# Recognizing a tryptophan-bearing surface on the recombinase XerD

A tryptophan stands out on one helix of the target, with a methionine, an arginine and a lysine close by. Together they offer a binder greasy surface bordered by positive charge. The target is the tyrosine recombinase XerD from endosymbiont GvMRE of Glomus versiforme, and the binder is a helical miniprotein of 79 residues. Every structure and change in binding described here is a computed prediction, not a laboratory observation.

Target sequence: MLPFPKKQSQTITFDSFSKKRVQENVLTLTQLQALCQTPSSIHLSYRHDKLLECVLLMGFLGLRVSEAINFPWQTIPVEDKQAFLVRGKGNKQRLVFNLLNHPYIAKKAKSDPEKDKWKSISRMAVWKYLQKQSQELNLSWKITPHTLRRSFASILHYDFHLEPPAIQQLLGHSQFQTTERYLKKDTRFLLNSLQRKGFLC

Starting binder: MKITPEEYFKLANEFLQESMDRELGDNEKEREEFRKMFKEENSGVDKEVEALAKKGIDVDVTEEEAKEFFRSIAYDFFN

Structure prediction before any mutation:
């Protein structure tokens, strides 16, 4: 008597995935760069500069908003590079790098940390700033701090071919499935999957 | 329309309860951890809203915007 095949539970069904998700949008690298550009004449207040800095940290280093609003710019030498130390949830630490080579971040990596105990900006202020920026980019959806983290992950994976386990470490995800969900929200996940299966050229 | 400070805190508490029920069930240890993190992460905004209450000024969000804001905070905790 032939043994019955074991019931397979490893397959992620499309229905389970789709039922848990409203389509969450991510930014392209071009959109992220546009979002993070300072208009050349706008350095008018310390508050605005801090808002833009937080957006840069979330979009180009993948930080959570809570990590960005209190970011100490602490660096640790790793070989011939400077890594940034990030304290995440549960007092866990991780190292992140200026992988997308943003010039503002590169400048800050070479500077002494600011000693000034400046006022932290609130996460609502950052959130409202991003809603305003969504309108300026003519998006039909609202950018949130978490949109920036997903965009960071998606850009590194699909544009720069970084492997998901490395992205998991950069984002500080305790579970790999969290990173996997981020990458699956990009429409390129579906398109690449259909292409691999021979449904598209 | 913009919500009052009292409406803001009411919505925040309702959101907190719903999120704990949905994500954490009866796990009281994790519920307390989530409550602490939610309160701590939002403490700066709470102080701003309290200041608005003293001045009789509404919070600069609609009810829908406040709910979207709370979802973004909770998403940071769970992801």
């Amino acid at each position: 008597m032939l043994p019955f095949p074991k019931k397979q539970s490893q397959t992620i069904t499309f229905d389970s995935f789709s039922k848990k998700r409203v389509q969450e949008n991510v930014l392209t690298l071009t959109q992220l760069q546009a979002l993070c550009q300072t208009p050349s004449s706008i350095h008018l207040s310390y508050r605005h500069d801090k808002l833009l800095e937080c957006v840069l940290l979330m979009g180009f280093l993948g930080l959570r908003v809570s990590e960005a609003i209190n970011f100490p710019w602490q660096t640790i030498p790793v070989e011939d590079k400077q890594a940034f130390l990030v304290r995440g949830k549960g007092n866990k630490q991780r190292l992140v790098f200026n992988l997308l080579n943003h010039p503002y971040i590169a400048k800050k990596a070479k500077s002494d940390p600011e000693k000034d105990k400046w006022k932290s900006i609130s996460r609502m202020a950052v959130w409202k700033y991003l809603q305003k920026q969504s309108q300026e980019l003519n998006l039909s959806w609202k950018i949130t701090p978490h949109t920036l983290r997903r965009s960071f992950a998606s850009i590194l994976h699909y544009d720069f071919h970084l492997e998901p386990p490395a992205i998991q470490q950069l984002l500080g995800h305790s579970q790999f499935q969290t990173t996997e969900r981020y990458l699956k929200k990009d429409t390129r996940f579906l398109l690449n999957s259909l292409q691999r299966k021979g449904f598209l050229c | 329309m913009k919500i009052t400070p009292e409406e803001y805190f009411k919505l925040a508490n309702e959101f907190l309860q719903e999120s704990m029920d949905r994500e954490l069930g009866d796990n009281e240890k994790e519920r307390e951890e989530f409550r602490k993190m939610f309160k701590e992460e939002n403490s700066g905004v709470d102080k701003e809203v309290e200041a608005l209450a003293k001045k009789g000024i509404d919070v600069d969000v609609t009810e829908e915007e406040a709910k979207e804001f709370f979802r973004s905070i909770a998403y940071d905790f769970f992801n």

At the outset, binder Phe69 rests against target Arg123, Met124 and Trp127. Binder Glu41, Asp60 and Glu68 form salt bridges with target Arg123, Lys128 and Lys142, respectively. Each round introduces mutations into the template, meaning the best binder so far, and compares the variant with it.

## 1. Asp76Tyr

Asp76Tyr, in the binder's third helix, is predicted to impair binding. The aspartate only grazes target Arg64, Lys89 and His146, and the variant cannot be placed reliably on the target. A small acid plausibly suits this basic neighborhood better than a bulky, neutral ring. The starting binder remains the template.

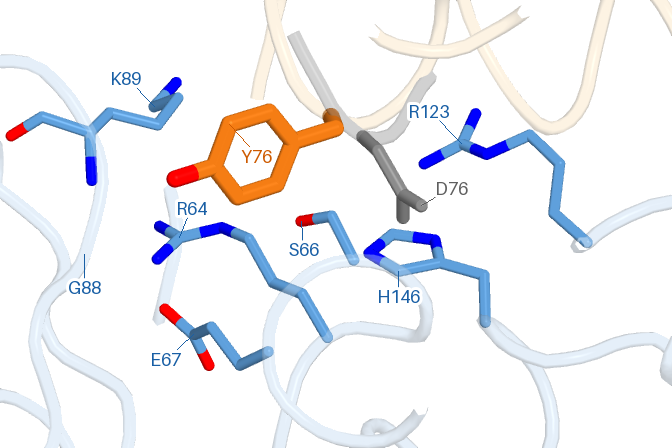
Asp76Tyr laid onto the template's pose near target Arg64, Lys89 and His146, with the old side chain gray, the new one orange and target residues blue. Only one of the repeated predictions is pictured each time, with dashes for its possible hydrogen bonds; the description keeps to bonds found in a majority of the models.

## 2. Glu41Tyr

With Glu41Tyr in the second helix, predicted binding is essentially unchanged. The salt bridge to target Arg123 disappears, and the binder adopts a different pose, with the tyrosine against target Trp127 and Thr144. The new ring contacts may offset the lost charge pair. The template keeps Glu41.

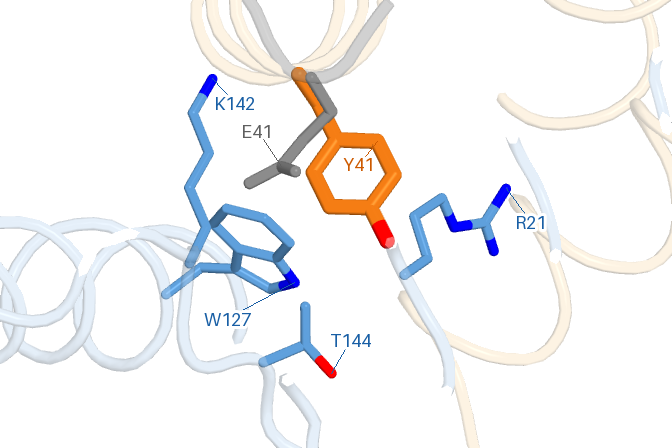
Glu41Tyr near target Trp127 and Thr144, with the old binder laid onto the new pose.

## 3. Tyr8Ile/Val45Tyr/Phe69Leu/Ser72Phe

The Tyr8Ile/Val45Tyr/Phe69Leu/Ser72Phe variant is predicted to bind more weakly. In the template, binder Tyr8, Val45 and Phe69 all contact target Met124, the latter two also reach Arg123, and Ser72 brushes Trp127. No dependable pose emerges for the variant. Resizing so many side chains may spoil the fit around the methionine, but no single mutation can be blamed, and none is kept.

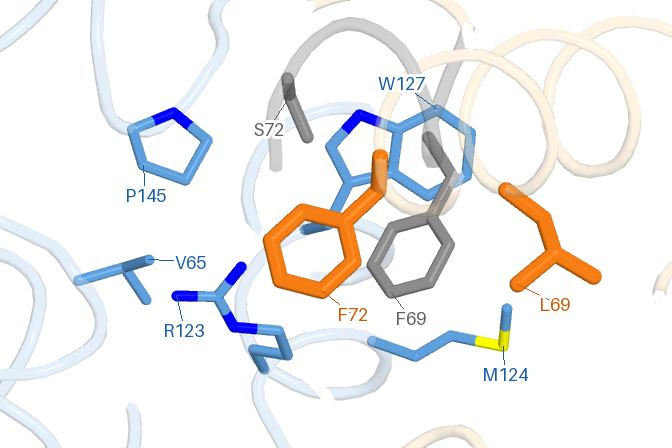
Ser72Phe and Phe69Leu laid onto the template's pose by target Arg123, Met124 and Trp127.

## 4. Glu68Arg

Glu68Arg is predicted to impair binding. This third-helix glutamate lies along target Trp127 and pairs with Lys142. The variant's placement is uncertain, but arginine would turn that attraction into repulsion between positive charges, a likely cause of the loss. Glu68 stays.

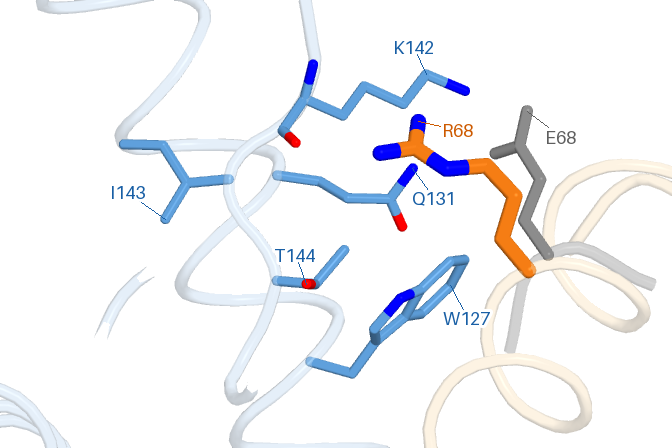
Glu68Arg laid onto the template's pose beside target Trp127 and Lys142.

## 5. Asp76Tyr/Asn79Tyr

Asp76Tyr/Asn79Tyr gives a variant predicted to bind more weakly. The binder's terminal Asn79 hydrogen-bonds to target Arg181 in the template, whereas the variant has no well-defined pose. Because Asp76Tyr is unfavorable alone, the result says little about tyrosine at position 79. The pair is discarded.

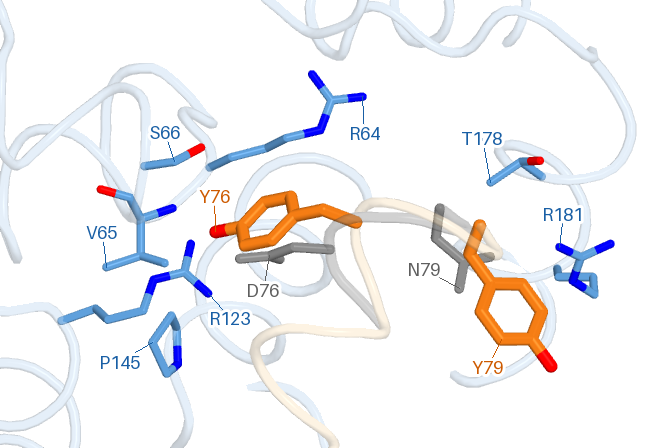
Asn79Tyr and Asp76Tyr laid onto the template's pose near target Arg64, Arg123 and Arg181.

## 6. Ser72Asp

Ser72Asp, in the third helix, is predicted to improve binding. Where serine scarcely reaches target Trp127, aspartate sits against it, and the residue's backbone hydrogen-bonds to target His146. The closer fit, along with a negative charge near target Arg123, probably accounts for the gain. This variant becomes the template.

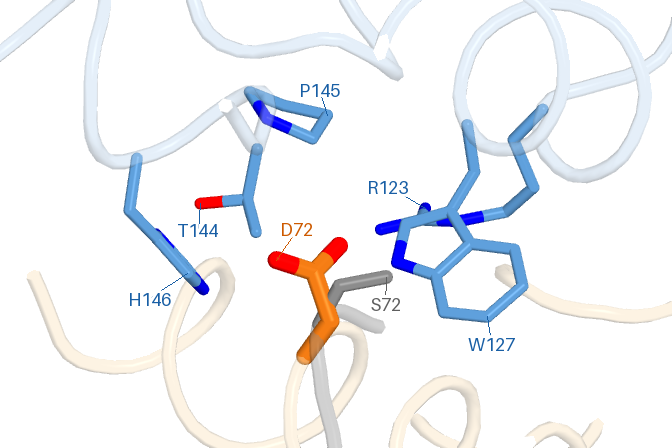
Ser72Asp among target Arg123, Trp127, Pro145 and His146.

## 7. Glu23Tyr

The Glu23Tyr variant is predicted to bind more tightly. Neither side chain at this first-helix position keeps a lasting contact with the target. The pose shifts and binder Tyr8 settles against target Met124, so the benefit may be indirect; contacts at position 23 do not explain it. Tyr23 joins the template.

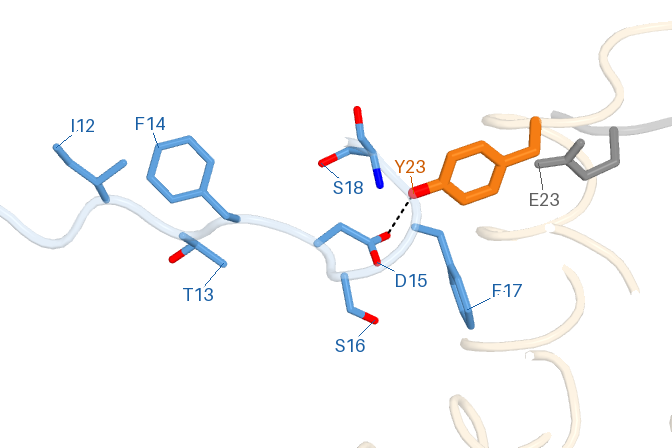
Glu23Tyr with target Phe14, Asp15 and Phe17.

## 8. Glu41Leu/Val61Ile/Asp72Asn/Phe78Tyr

Glu41Leu/Val61Ile/Asp72Asn/Phe78Tyr is predicted to impair binding severely. In the current template, binder Glu41 and Asp72 both form salt bridges with target Arg123, loop residue Val61 touches Met124, and Phe78 has no regular partner. The variant yields no trustworthy pose. Neutralizing both of the arginine's partners is a plausible cause, although the four effects cannot be separated. The template stands.

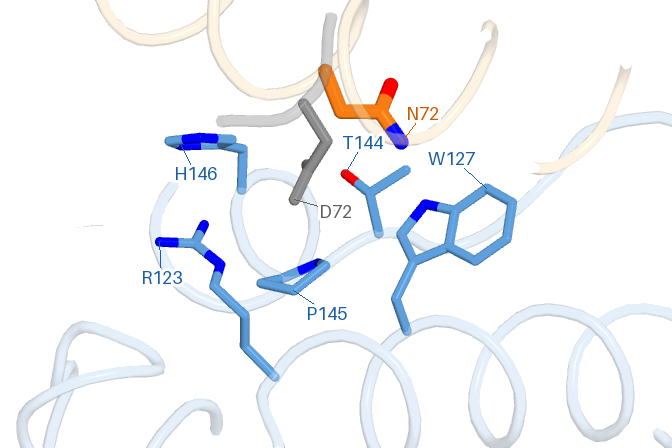
Asp72Asn laid onto the template's pose near target Arg123, Trp127 and His146.

## 9. Tyr23Trp

Tyr23Trp makes no appreciable difference to predicted binding. The larger ring, like the tyrosine, finds no consistent partner on the target. The pose shifts and binder Tyr75 loses a hydrogen bond to target Glu24, at no evident cost. Tyr23 is retained.

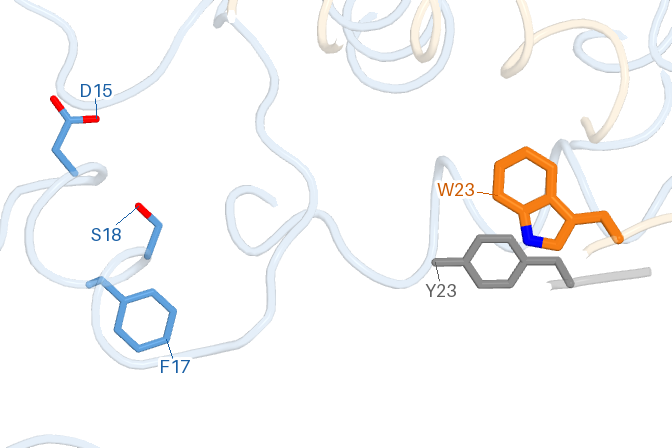
Tyr23Trp with target Asp15, Phe17 and Ser18.

## 10. Glu14Ala/Asn79Asp

Together, Glu14Ala/Asn79Asp are predicted to improve binding. Binder position 14, in the first helix, makes no sustained target contact in either form. Asn79 offers only a backbone hydrogen bond to target Arg181. Asp79 instead bonds to Lys89 through its backbone, hydrogen-bonds to His146 and Tyr182, and nestles against those two and Thr178.

Elsewhere, binder Asp76 gains a salt bridge to target Arg123 and the Phe77 backbone bonds to Lys89, while binder Tyr8 leaves Met124 and Tyr75 loses hydrogen bonds. A better-anchored C-terminus is a reasonable explanation, though neither mutation is tested alone. Both pass into the template.

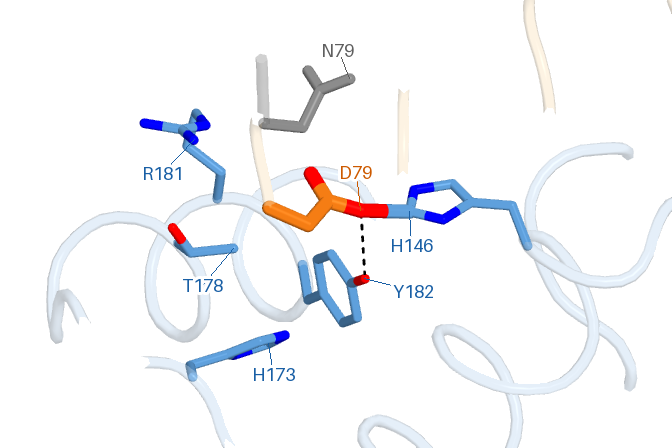
Asn79Asp near target His146, Thr178 and Tyr182, with the old binder laid onto the new pose.

## 11. Arg71Ser

Predicted binding holds level with Arg71Ser. The third-helix arginine hydrogen-bonds to the backbone of target Met1, and serine has no equivalent contact. In the shifted pose, binder Tyr8 returns to target Met124 and Asp76 bonds to His146, perhaps in compensation. The template keeps Arg71.

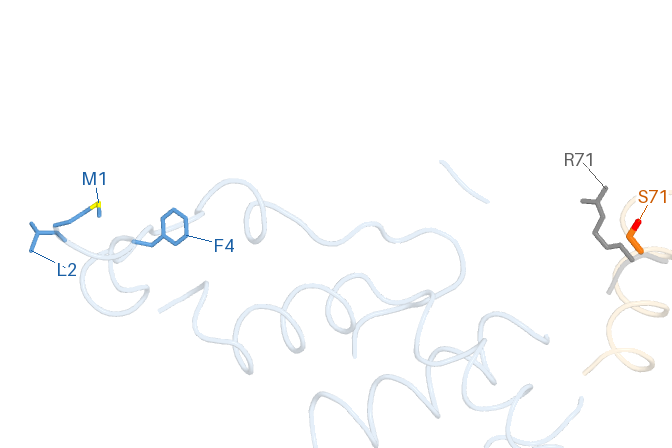
Arg71Ser beside target Met1, Leu2 and Phe4.

## 12. Tyr23Phe/Asp60Gly/Tyr75Lys/Asp79Asn

The Tyr23Phe/Asp60Gly/Tyr75Lys/Asp79Asn variant is predicted to bind much more weakly. In this template, binder Tyr23 lies along target Phe4, Pro5 and Lys6 and hydrogen-bonds to the Phe4 backbone; phenylalanine keeps none of this. Glycine at loop position 60 gives up a salt bridge and a backbone hydrogen bond to target Lys128. Binder Lys75 still touches target His146 but loses Phe4, and Asn79 retains none of the aspartate's contacts.

The pose shifts, and a new contact between binder Met37 and target Lys89 evidently cannot offset these losses, whose individual weights are unknown. All four mutations are dropped.

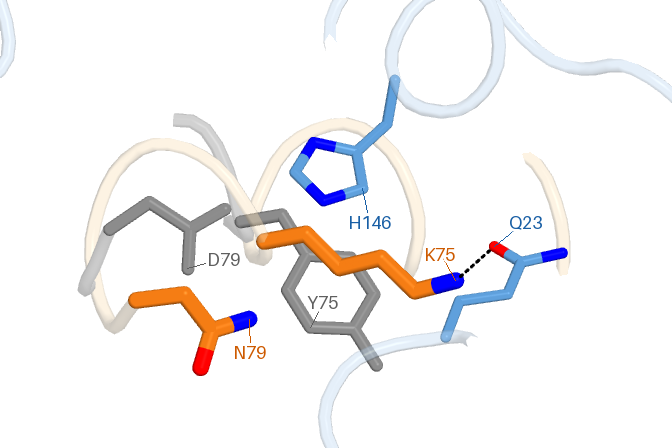
Asp79Asn and Tyr75Lys with target Gln23 and His146, the old binder laid onto the new pose.

## 13. Ile73Trp

Ile73Trp leaves predicted binding about where it was. Both side chains lean on target Arg123 from the third helix. As the pose adjusts, binder Glu41 and Asp76 lose their salt bridges to that arginine, while Glu41 gains a backbone hydrogen bond to it and Tyr8 meets target Met124. The extra bulk seems merely to trade some contacts for others, and Ile73 stays.

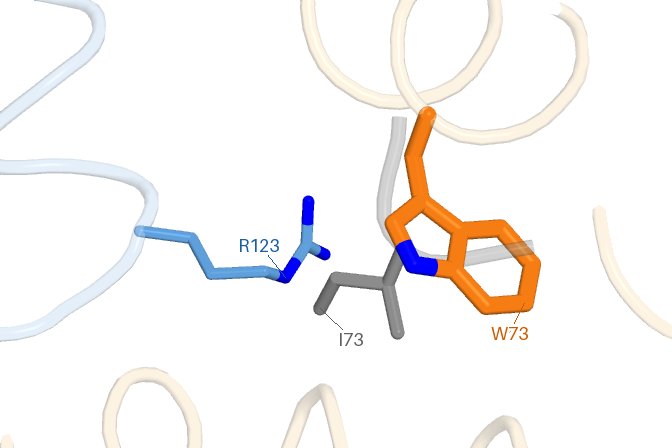
Ile73Trp against target Arg123.

## 14. Tyr8Ile

Tyr8Ile, now on its own, is predicted to impair binding. The first-helix tyrosine only skims target Met124, and isoleucine makes no lasting contact. The pose shifts, costing binder Val61 its contact with Met124 and Asp60 its salt bridge to Lys128, although Asp76 gains a hydrogen bond to target Ser66. The ring may help position the neighboring binder loop. Tyr8 is kept.

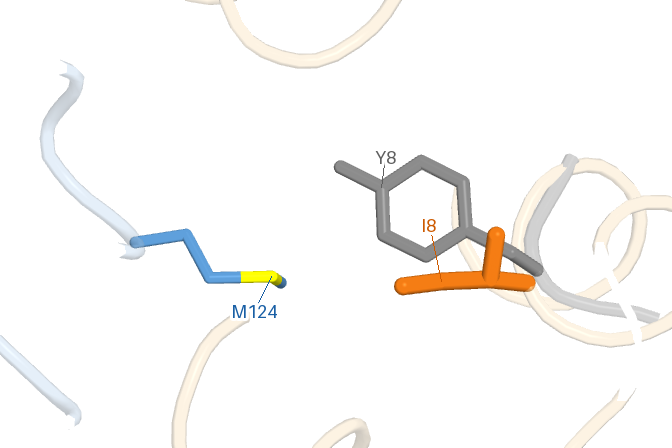
Tyr8Ile near target Met124, with the old binder laid onto the new pose.

## 15. Glu41Met/Asp79Leu

With Glu41Met/Asp79Leu, the binder is predicted to bind far more weakly. These nonpolar side chains can reproduce neither the salt bridge from Glu41 to target Arg123 nor the hydrogen bonds from Asp79 to target His146 and Tyr182. No credible pose is found. Giving up polar anchors at two separate sites may be the cause, and the template is unchanged.

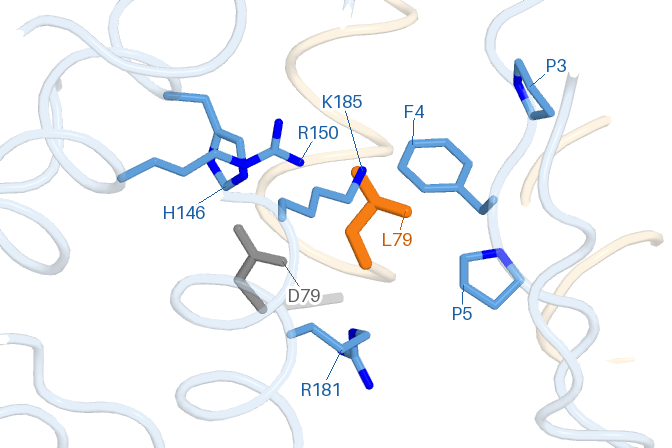
Asp79Leu laid onto the template's pose near target His146, Arg181 and Lys185.

## 16. Gly44Lys/Lys67Phe/Ile73Val/Asp79Tyr

Gly44Lys/Lys67Phe/Ile73Val/Asp79Tyr is predicted to improve binding. Where glycine in the second helix has no regular contact, Lys44 stretches along target Ser120, Ile121 and Ser122 and hydrogen-bonds to the Ser120 backbone. Binder position 67 trades a glancing contact with target Met1 for one with Ile12, and Val73 preserves the contact with Arg123.

Tyr79 gives up the aspartate's hydrogen bonds but stays against target Thr178 and Tyr182, and its backbone bonds to Arg149 and His173. The pose shifts, bringing binder Arg22 and Tyr23 onto target Phe14 and pairing Arg22 with Asp15. The broader interface probably underlies the gain, which belongs to the set as a whole. All four mutations are carried forward.

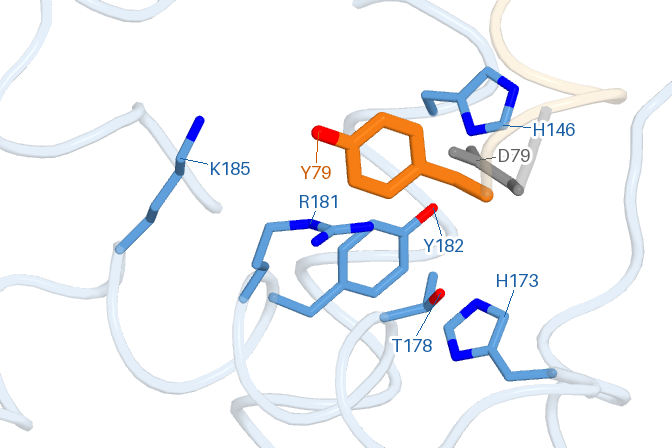
Asp79Tyr near target His173, Thr178 and Tyr182.

## The resulting binder

The round 16 variant is the best overall. It has a well-defined modelled interface and is predicted to bind far more tightly than the starting binder, from which it differs by Glu14Ala/Glu23Tyr/Gly44Lys/Lys67Phe/Ser72Asp/Ile73Val/Asn79Tyr.

Final binder: MKITPEEYFKLANAFLQESMDRYLGDNEKEREEFRKMFKEENSKVDKEVEALAKKGIDVDVTEEEAFEFFRDVAYDFFY

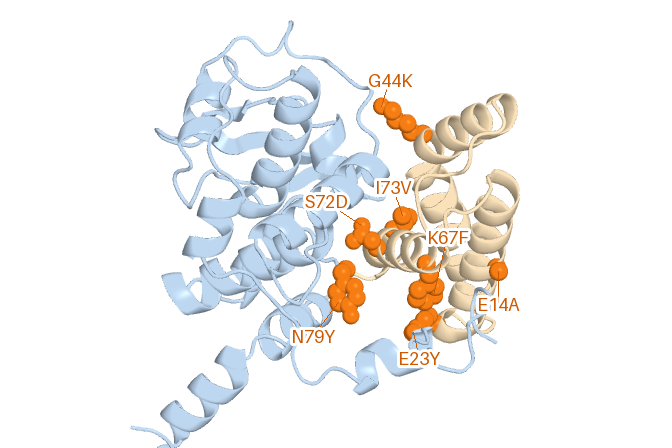
The final complex, with the target pale blue, the binder pale orange and side chains that differ from the start as orange spheres.

## What the target asks of a binder

The predictions favor a nonpolar center surrounded by acids. Binder Phe69 spans target Arg123, Met124 and Trp127, supported by Val45 and Val61 on the methionine and Val73 on the arginine. Binder Glu41, Asp72 and Asp76 converge on Arg123, while Asp60 pairs with Lys128 and Glu68 with Lys142. Single mutations support acids at positions 68, 72 and 76 most directly.

At the margins, the favored design has a long hydrogen-bond donor at position 44 for target Ser120, and first-helix residues Phe15, Ser19, Arg22 and Tyr23 around target Phe14. Tyrosine and tryptophan serve about equally at binder position 23. Aspartate and tyrosine at position 79 each appear in improved variants, lying against target Thr178 and Tyr182, though always alongside other mutations.

The predictions disfavor a positive charge at binder position 68, tyrosine at 76, isoleucine in place of Tyr8, and combinations that strip away several acidic contacts. Added bulk at position 73 brings no predicted benefit.